Mutating an antibody against a Shewanella DUF2057 family protein

The target was a DUF2057 family protein from Shewanella, possibly a single domain of it.

Target sequence: MNTLLKTALITGLFATLNANATTLAFPDTIKVTGVNGEHNGHSQMVDLQQGQQLIEIQYHDIFAANADDSGAWVKSDPLYLLVKFADEGDYQLELPQIYSEDDAYDFLEQPMLTLRNAQGQGEQVTLMTHHQLMAQLLFAKQ

Starting antibody Fv: VH: QVQLQESGAEVMKPGASVKISCKATGYTLSKSLMEWMKQRPGGGLEYIGEIIPKNDTTYYNEKFKGKATFTADTSSNTAYMQLSSLTSEDSAVYYCARHSLGEDYWGQGTTLTVSS VL: DIELTQSPATLSVTPGDSVSLSCRASQSVVKNLHWYQQKSHEPPRLLIKYASELLSGIPSRFSGSGSGTDFTLSINSVETEDFGMYFCGQYFLFSYTFGGGTKLEIK

Backbone model:
Amino acid sequence: MNTLLKTALITGLFATLNANATTLAFPDTIKVTGVNGEHNGHSQMVDLQQGQQLIEIQYHDIFAANADDSGAWVKSDPLYLLVKFADEGDYQLELPQIYSEDDAYDFLEQPMLTLRNAQGQGEQVTLMTHHQLMAQLLFAKQ
Amino acid sequence: QVQLQESGAEVMKPGASVKISCKATGYTLSKSLMEWMKQRPGGGLEYIGEIIPKNDTTYYNEKFKGKATFTADTSSNTAYMQLSSLTSEDSAVYYCARHSLGEDYWGQGTTLTVSS
Amino acid sequence: DIELTQSPATLSVTPGDSVSLSCRASQSVVKNLHWYQQKSHEPPRLLIKYASELLSGIPSRFSGSGSGTDFTLSINSVETEDFGMYFCGQYFLFSYTFGGGTKLEIK
């Protein structure tokens, strides 16, 4: 007897009555380290609320010229995503195509991602450094 | 398909209150939010604030705290903004709006004239 | 709050001219700068998101550029339907601010 199948059937019945969560899924090369100021070190999907949300992430990937060994890591400093989620639903982040170390460093110079909803609509969003976030926070509210 | 329909123009006296409605069609307001904007004569745009009906969450720009009050009736898919203690400075066009992923929608605007 | 300063206040041109409208932020907004068009007696319409991302259905004669504090909206070969007001806006947390606008009018 498949426990996952039974759980999915039960969850499906109740979820059709009241599905109200907002979620954000991340690519494997993005590690989520915080949500709204709380540290989180182990999620590839986070539950969010409608309205403005602040998410701390790190980019990490490995690049190898051949299949024989460990390759070279590219890991970013912490980066910050500030997005307003108007609508409930499931969202995902998409990276541009990054094939090499050079592509990764180019991406990190202006880290633009696509935020996409379940209907396939997307928009470009830019990750901020800690310095950029702090500067904007100091001037956003008086 | 998404449409925001505001209530009609209002002429009010100083000291009165007015309630502007914004009826949403093409999406479910209880699963979204509604923003409100003010545009003075001469074109200046100001963000008033927003309501997230599901959580009963409101945010008001500091300039409009005490002036504007947001409510929503999810059964009629309608958001409301009440402006209190009206003065001539409140004469403007008021918009409801919804900025969503990849799209923006605005009501047609409600002209408020406050005169003695 | 982050102030957005638009120039010029008014730009008088003949259809077919190419123009550039400026928006300067009081501090860096990175690429979080958006452009709106507003025709007489209509609500604003979003043209460009994040400095340079043209919304679907907006004519390709519109383009945007800039990052940090200095942003430009360009219109190549202005058409009669393009006359009206243009605003820049930025959205960051609860600091939603708009420029004072540039009026594009027929010479």

All structures and effects on binding here were computed by a structure prediction model, and none was measured.

Round 1 made three mutations: L to K at position H:101, E to Q at H:103 and K to R at L:49 (H: and L: mark the antibody's heavy and light chains, each numbered sequentially; target residues have no prefix). The complex was predicted to form far less readily, and the starting design stayed. In CDR-H3, H:L101 had rested against L115, R116, N117 and Q121 through E123. Lysine formed a salt bridge with E123 but gave up much of that packing, while H:Q103 lost the hydrogen bond to Q121. The framework residue L:R49 kept its bridge to E123. The added charge pair apparently could not offset the losses.

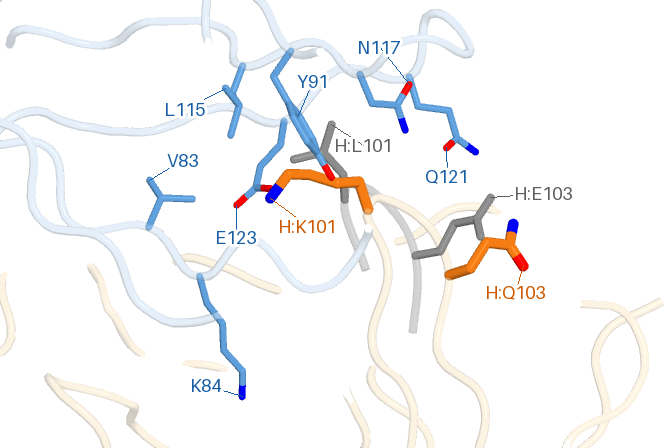
L to K at H:101 and E to Q at H:103 near L115, Q121 and E123, with old side chains gray, new ones orange and target residues blue. Throughout, dashed lines are the polar contacts of just the one model drawn; the description keeps to bonds found in a majority of the models.

Round 2 introduced L to K at H:33, R to D at H:98, L to N at H:101 and L to F at L:93. Predicted binding declined sharply, and the set was dropped. The model could not place the antibody reliably, so only the old contacts offered clues. H:L33 had packed against K84 and H:R98 had paired with D87, so both replacements risked putting like charges together. No single mutation could be blamed.

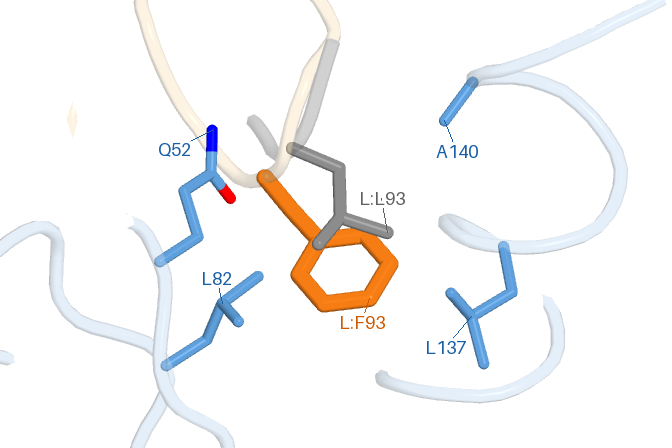
L to F at L:93, overlaid on the earlier design's pose near Q52, L82 and L137.

Round 3 assessed S to P at H:32, Y to L at H:59 and G to S at H:102. The variant fell far short of the best design so far in predicted binding and was set aside. Its placement was again uncertain. H:S32 had hydrogen-bonded to Q50 and D87, and H:G102 to E123, whereas H:Y59 had no stable contact. Proline lacks serine's hydroxyl and backbone NH, and replacing glycine restricts a loop, so either could have disturbed these bonds.

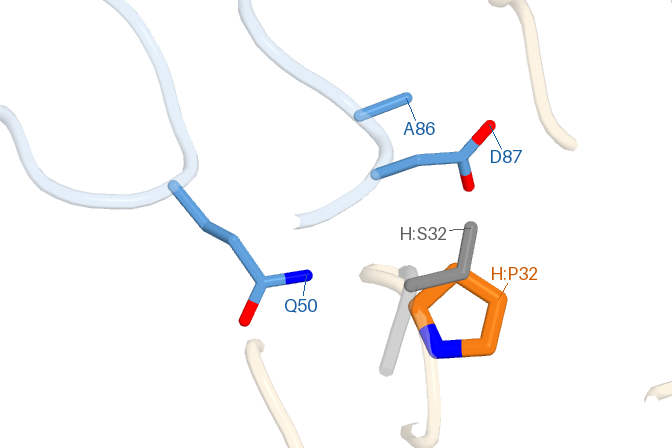
S to P at H:32 beside Q50, A86 and D87.

With E to Q at H:50 in place, the round 4 antibody was predicted to underperform the best design so far and was not kept. This CDR-H2 glutamate had formed a salt bridge with K84, which glutamine reduced to a hydrogen bond. The backbone bond from L:L93 to Q52 also disappeared. Because the two side chains are similar in size, this lone mutation suggested that the negative charge mattered.

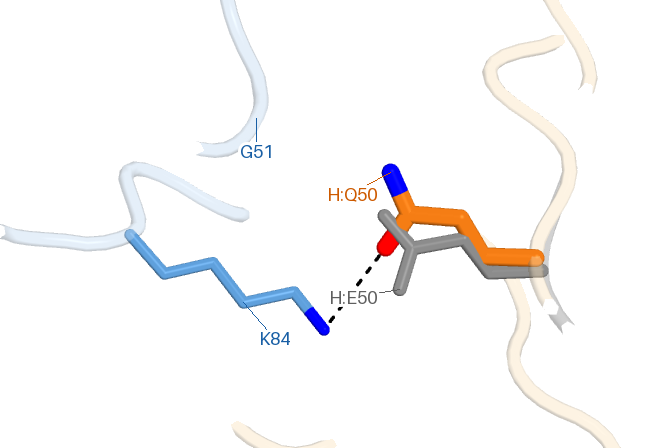
E to Q at H:50 beside G51 and K84.

Round 5 combined I to H at H:52, Q to W at L:27, F to T at L:92 and L to D at L:93. According to the model, these likely diminished binding, so they were discarded. The first two preserved contact with Q50 and F139, respectively. In CDR-L3, however, L:F92 and L:L93 had covered a largely hydrophobic patch including L82, M128 and L137. Their small, polar replacements only grazed the target, and uncovering that patch was a plausible cost.

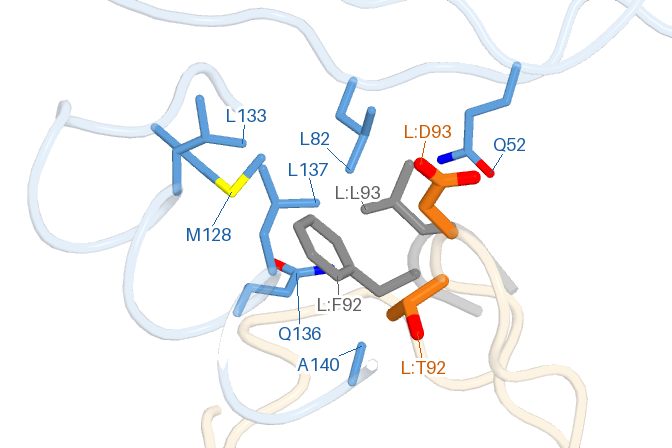
F to T at L:92 and L to D at L:93 near L82, M128, Q136 and L137.

The round 6 variant carried K to R at H:31, K to T at H:54, V to S at L:29 and L to H at L:93. It was dropped, with far weaker predicted binding. H:R31 gained a salt bridge to E88, but H:T54 lost one, and L:S29 gave up a faint contact with Q136. L:H93 left L82 and L137 for A140. The whole antibody shifted and L:K49 parted from E123, so the damage may have spread beyond the mutated sites.

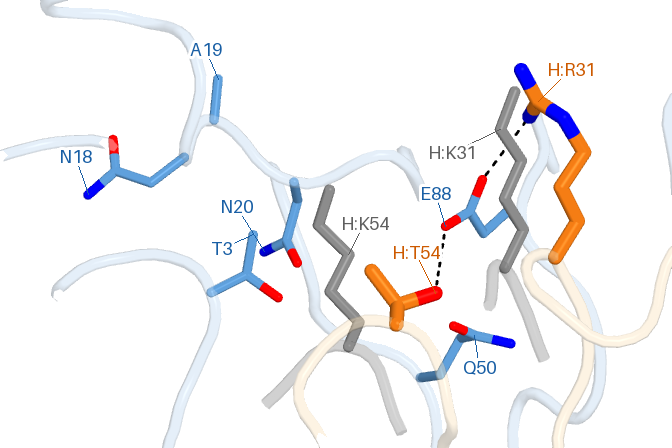
K to R at H:31 and K to T at H:54 near Q50 and E88.

Upon mutation of E to N at L:53 in round 7, the complex was predicted to form more readily, and this became the best design so far. Like glutamate, asparagine packed against Q124 and hydrogen-bonded to its backbone. The contacts did not explain the gain, since some were even lost nearby, including the hydrogen bond from L:Y50 to E123. Removing a negative charge near E123 may have eased repulsion.

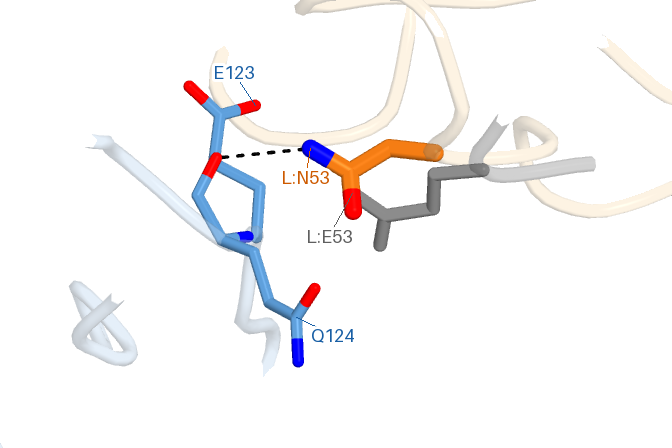
E to N at L:53 beside E123 and Q124.

When round 8 introduced S to N at H:32, L to W at H:33, N to H at H:55 and Y to H at L:50, predicted binding fell steeply, and none was retained. No dependable pose emerged. H:S32 and H:L33 had sat against D87, K84 and A86, where larger side chains might not have fitted. L:Y50 had packed on E123 and V125, another possible loss, while H:N55 had only brushed Q49.

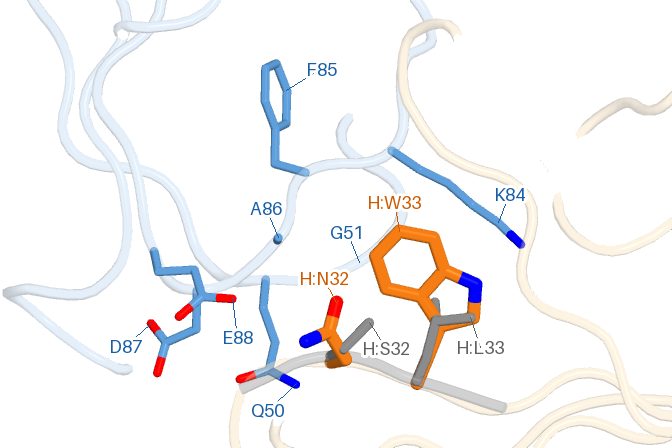
L to W at H:33 and S to N at H:32 near K84, A86 and D87.

Round 9 assessed L to I at H:101, Y to E at L:91 and L to F at L:93. The antibody was predicted to outperform the best design so far, and all three were carried forward. H:I101 kept leucine's packing partners, including Y91 and L115. L:Y91 had made no lasting contact, whereas glutamate joined H:E35 and H:E50 in pairing with K84. L:F93 still covered L82 and L137, though its backbone bond to Q52 was gone. The new salt bridge was an appealing explanation, but it was not tested alone. Phenylalanine at L:93 had also appeared in round 2, showing how a poor combination can hide an acceptable mutation.

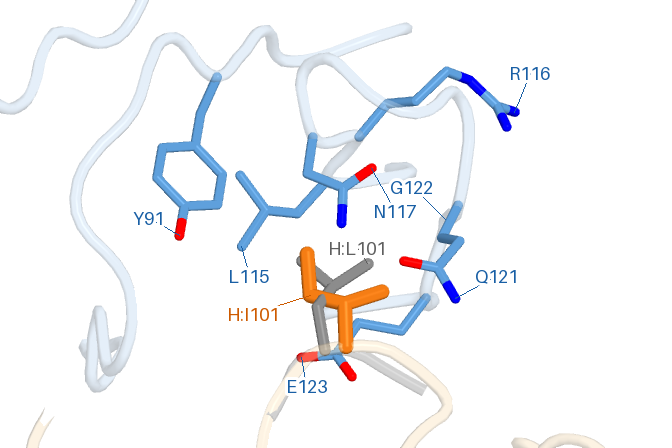
L to I at H:101 among Y91, L115, Q121 and E123.

With S to E at L:52, the round 10 antibody roughly matched the best design so far in predicted binding, and serine stayed. Serine had only skimmed Q124, and glutamate skimmed Q124 and M112. This CDR-L2 position seemed too peripheral for the change to matter.

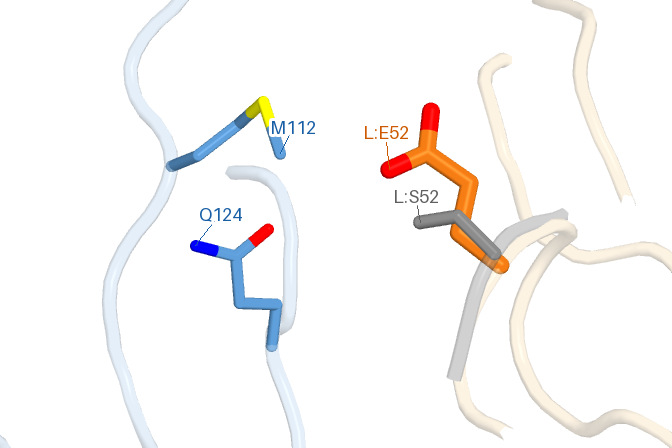
S to E at L:52 near M112 and Q124.

Round 11 brought R to K at H:98, N to L at L:53, F to Q at L:92 and Y to W at L:96. The model indicated that binding likely diminished greatly, and the set was rejected. H:K98 kept the bridge to D87, and L:W96, like the tyrosine, hardly reached K84. L:L53 could not hydrogen-bond to the Q124 backbone as both glutamate and asparagine had. L:Q92 retained Q136 but lost L82, L133, L137 and A140. H:E103 also let go of Q121, leaving several possible causes.

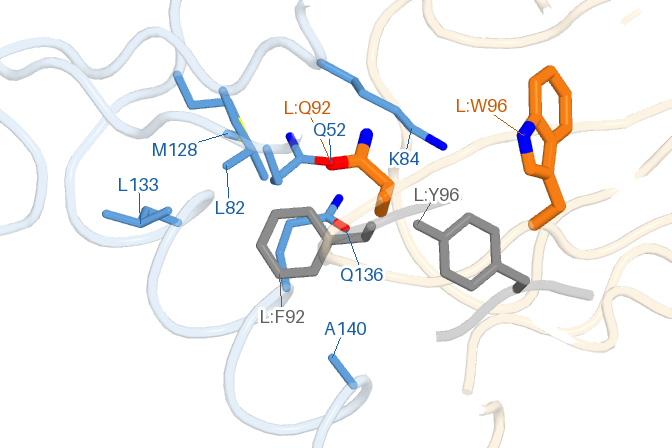
F to Q at L:92 and Y to W at L:96 near L82, K84, L133 and Q136.

The round 12 variant had K to Q at H:54, E to Q at H:103, S to T at L:28 and K to F at L:31. It was predicted to bind worse and was dropped. L:T28 gained a backbone bond to Q136, and L:F31 traded M112 for T126 and M128. Neither glutamine kept its predecessor's interaction, the salt bridge to E88 or the hydrogen bond to Q121. Those losses, echoing rounds 6 and 1, may have outweighed the gains.

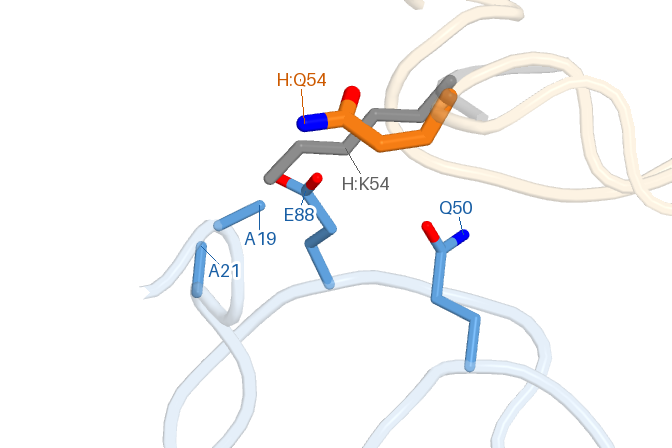
K to Q at H:54 near Q50 and E88.

Round 13 mutated T to N at H:57, K to R at L:31, N to Y at L:32 and F to I at L:92. The complex was predicted to form more readily, making this the best design so far. Position H:57 remained without steady contact, and L:R31 added T126 to its packing on M112. L:N32 had scarcely reached the target, but tyrosine packed on L82 and hydrogen-bonded to its backbone. L:I92 kept only Q136, much as glutamine had in round 11. Here, though, L:Y32 covered L82 and L:F93 reached M128, so neighbors may have compensated for the lost ring.

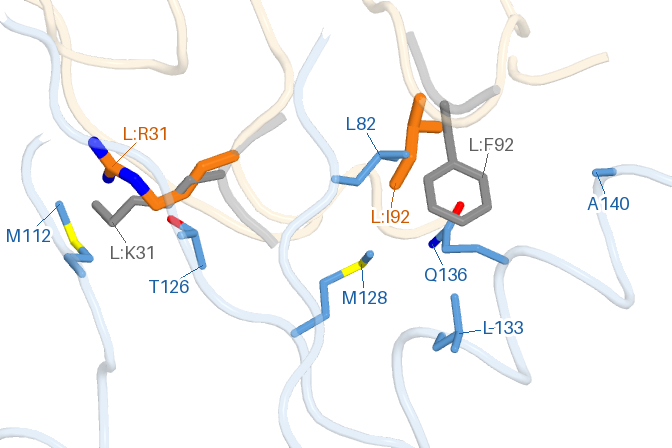
F to I at L:92 and K to R at L:31 near L82, M112, T126 and Q136.

When L to V at H:33, K to N at H:54 and E to R at H:103 were introduced in round 14, predicted binding declined heavily, and they were discarded. The shorter H:V33 held A86 but no longer packed on K84, and the bridge from L:E91 to K84 also vanished. H:N54 lost the bridge to E88, and H:R103 the bond to Q121. Every replacement at H:54 or H:103 had removed the same interaction in a poorer design, though always alongside other mutations.

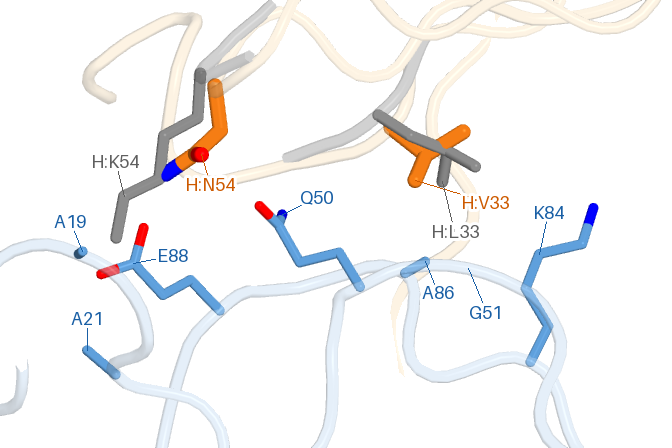
L to V at H:33 and K to N at H:54 near K84, A86 and E88.

Round 15 assessed S to D at H:100 alone. It underperformed the best design so far in the prediction, so serine stayed. Serine had hydrogen-bonded to D87. Aspartate bonded instead to Y91 and the A86 backbone, but placed a negative charge beside D87, and H:L33 lost its backbone bond to A86. Repulsion probably outweighed the new bonds.

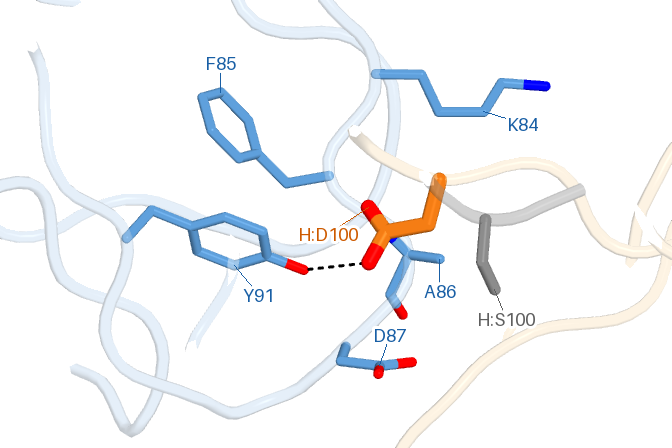
S to D at H:100 among A86, D87 and Y91.

With I to T at H:52, S to D at H:100, S to M at L:28 and Y to F at L:50, the round 16 antibody was predicted to bind far worse than the best design so far and was not kept. H:D100 again sat next to D87. H:T52 still touched Q50, and L:M28 kept the backbone bond to Q136, while L:F50 held V125 but lost E123. The larger drop than in round 15 suggested an added cost from these three, which the contacts did little to explain.

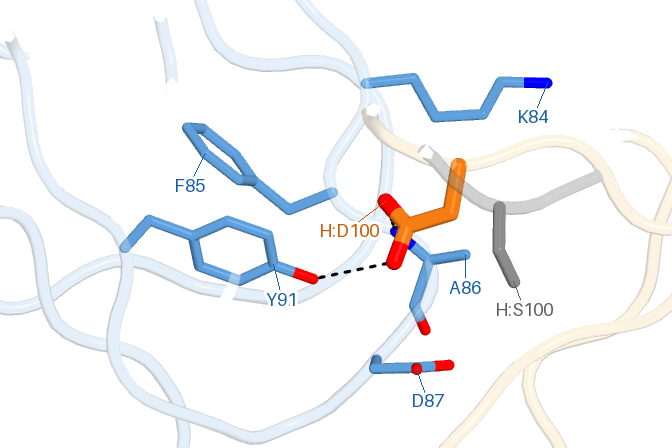
S to D at H:100 near K84, A86, D87 and Y91.

The best design overall came from round 13 and included the mutations from rounds 7 and 9. It had a confidently modelled interface and far better predicted binding than the start.

Final sequence: VH: QVQLQESGAEVMKPGASVKISCKATGYTLSKSLMEWMKQRPGGGLEYIGEIIPKNDNTYYNEKFKGKATFTADTSSNTAYMQLSSLTSEDSAVYYCARHSIGEDYWGQGTTLTVSS VL: DIELTQSPATLSVTPGDSVSLSCRASQSVVRYLHWYQQKSHEPPRLLIKYASNLLSGIPSRFSGSGSGTDFTLSINSVETEDFGMYFCGQEIFFSYTFGGGTKLEIK

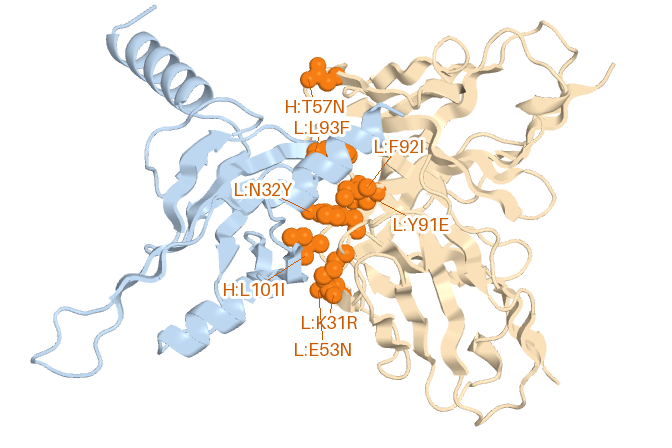
The final complex, with the target pale blue, the antibody pale orange and side chains differing from the start as orange spheres.

The predictions favored matching this target's charges: glutamates at H:35, H:50 and L:91 around K84, and positive side chains at H:98, H:54 and L:49 facing D87, E88 and E123. They also favored serines at H:32 and H:100 beside D87, glutamate at H:103 for Q121, and neutral asparagine at L:53 for the Q124 backbone. Packing came from leucine at H:33 against K84 and A86, an aliphatic residue at H:101 against Y91 and L115, and aromatics at L:32 and L:93 over the patch around L82, with isoleucine tolerated at L:92.

The clearest things to avoid, each tested alone, were neutralizing H:50 and placing an acid at H:100. Combined mutations argued more tentatively against polar replacements at L:92, L:93 or H:101, bulk at H:32 and H:33, and giving up H:K54 or H:E103.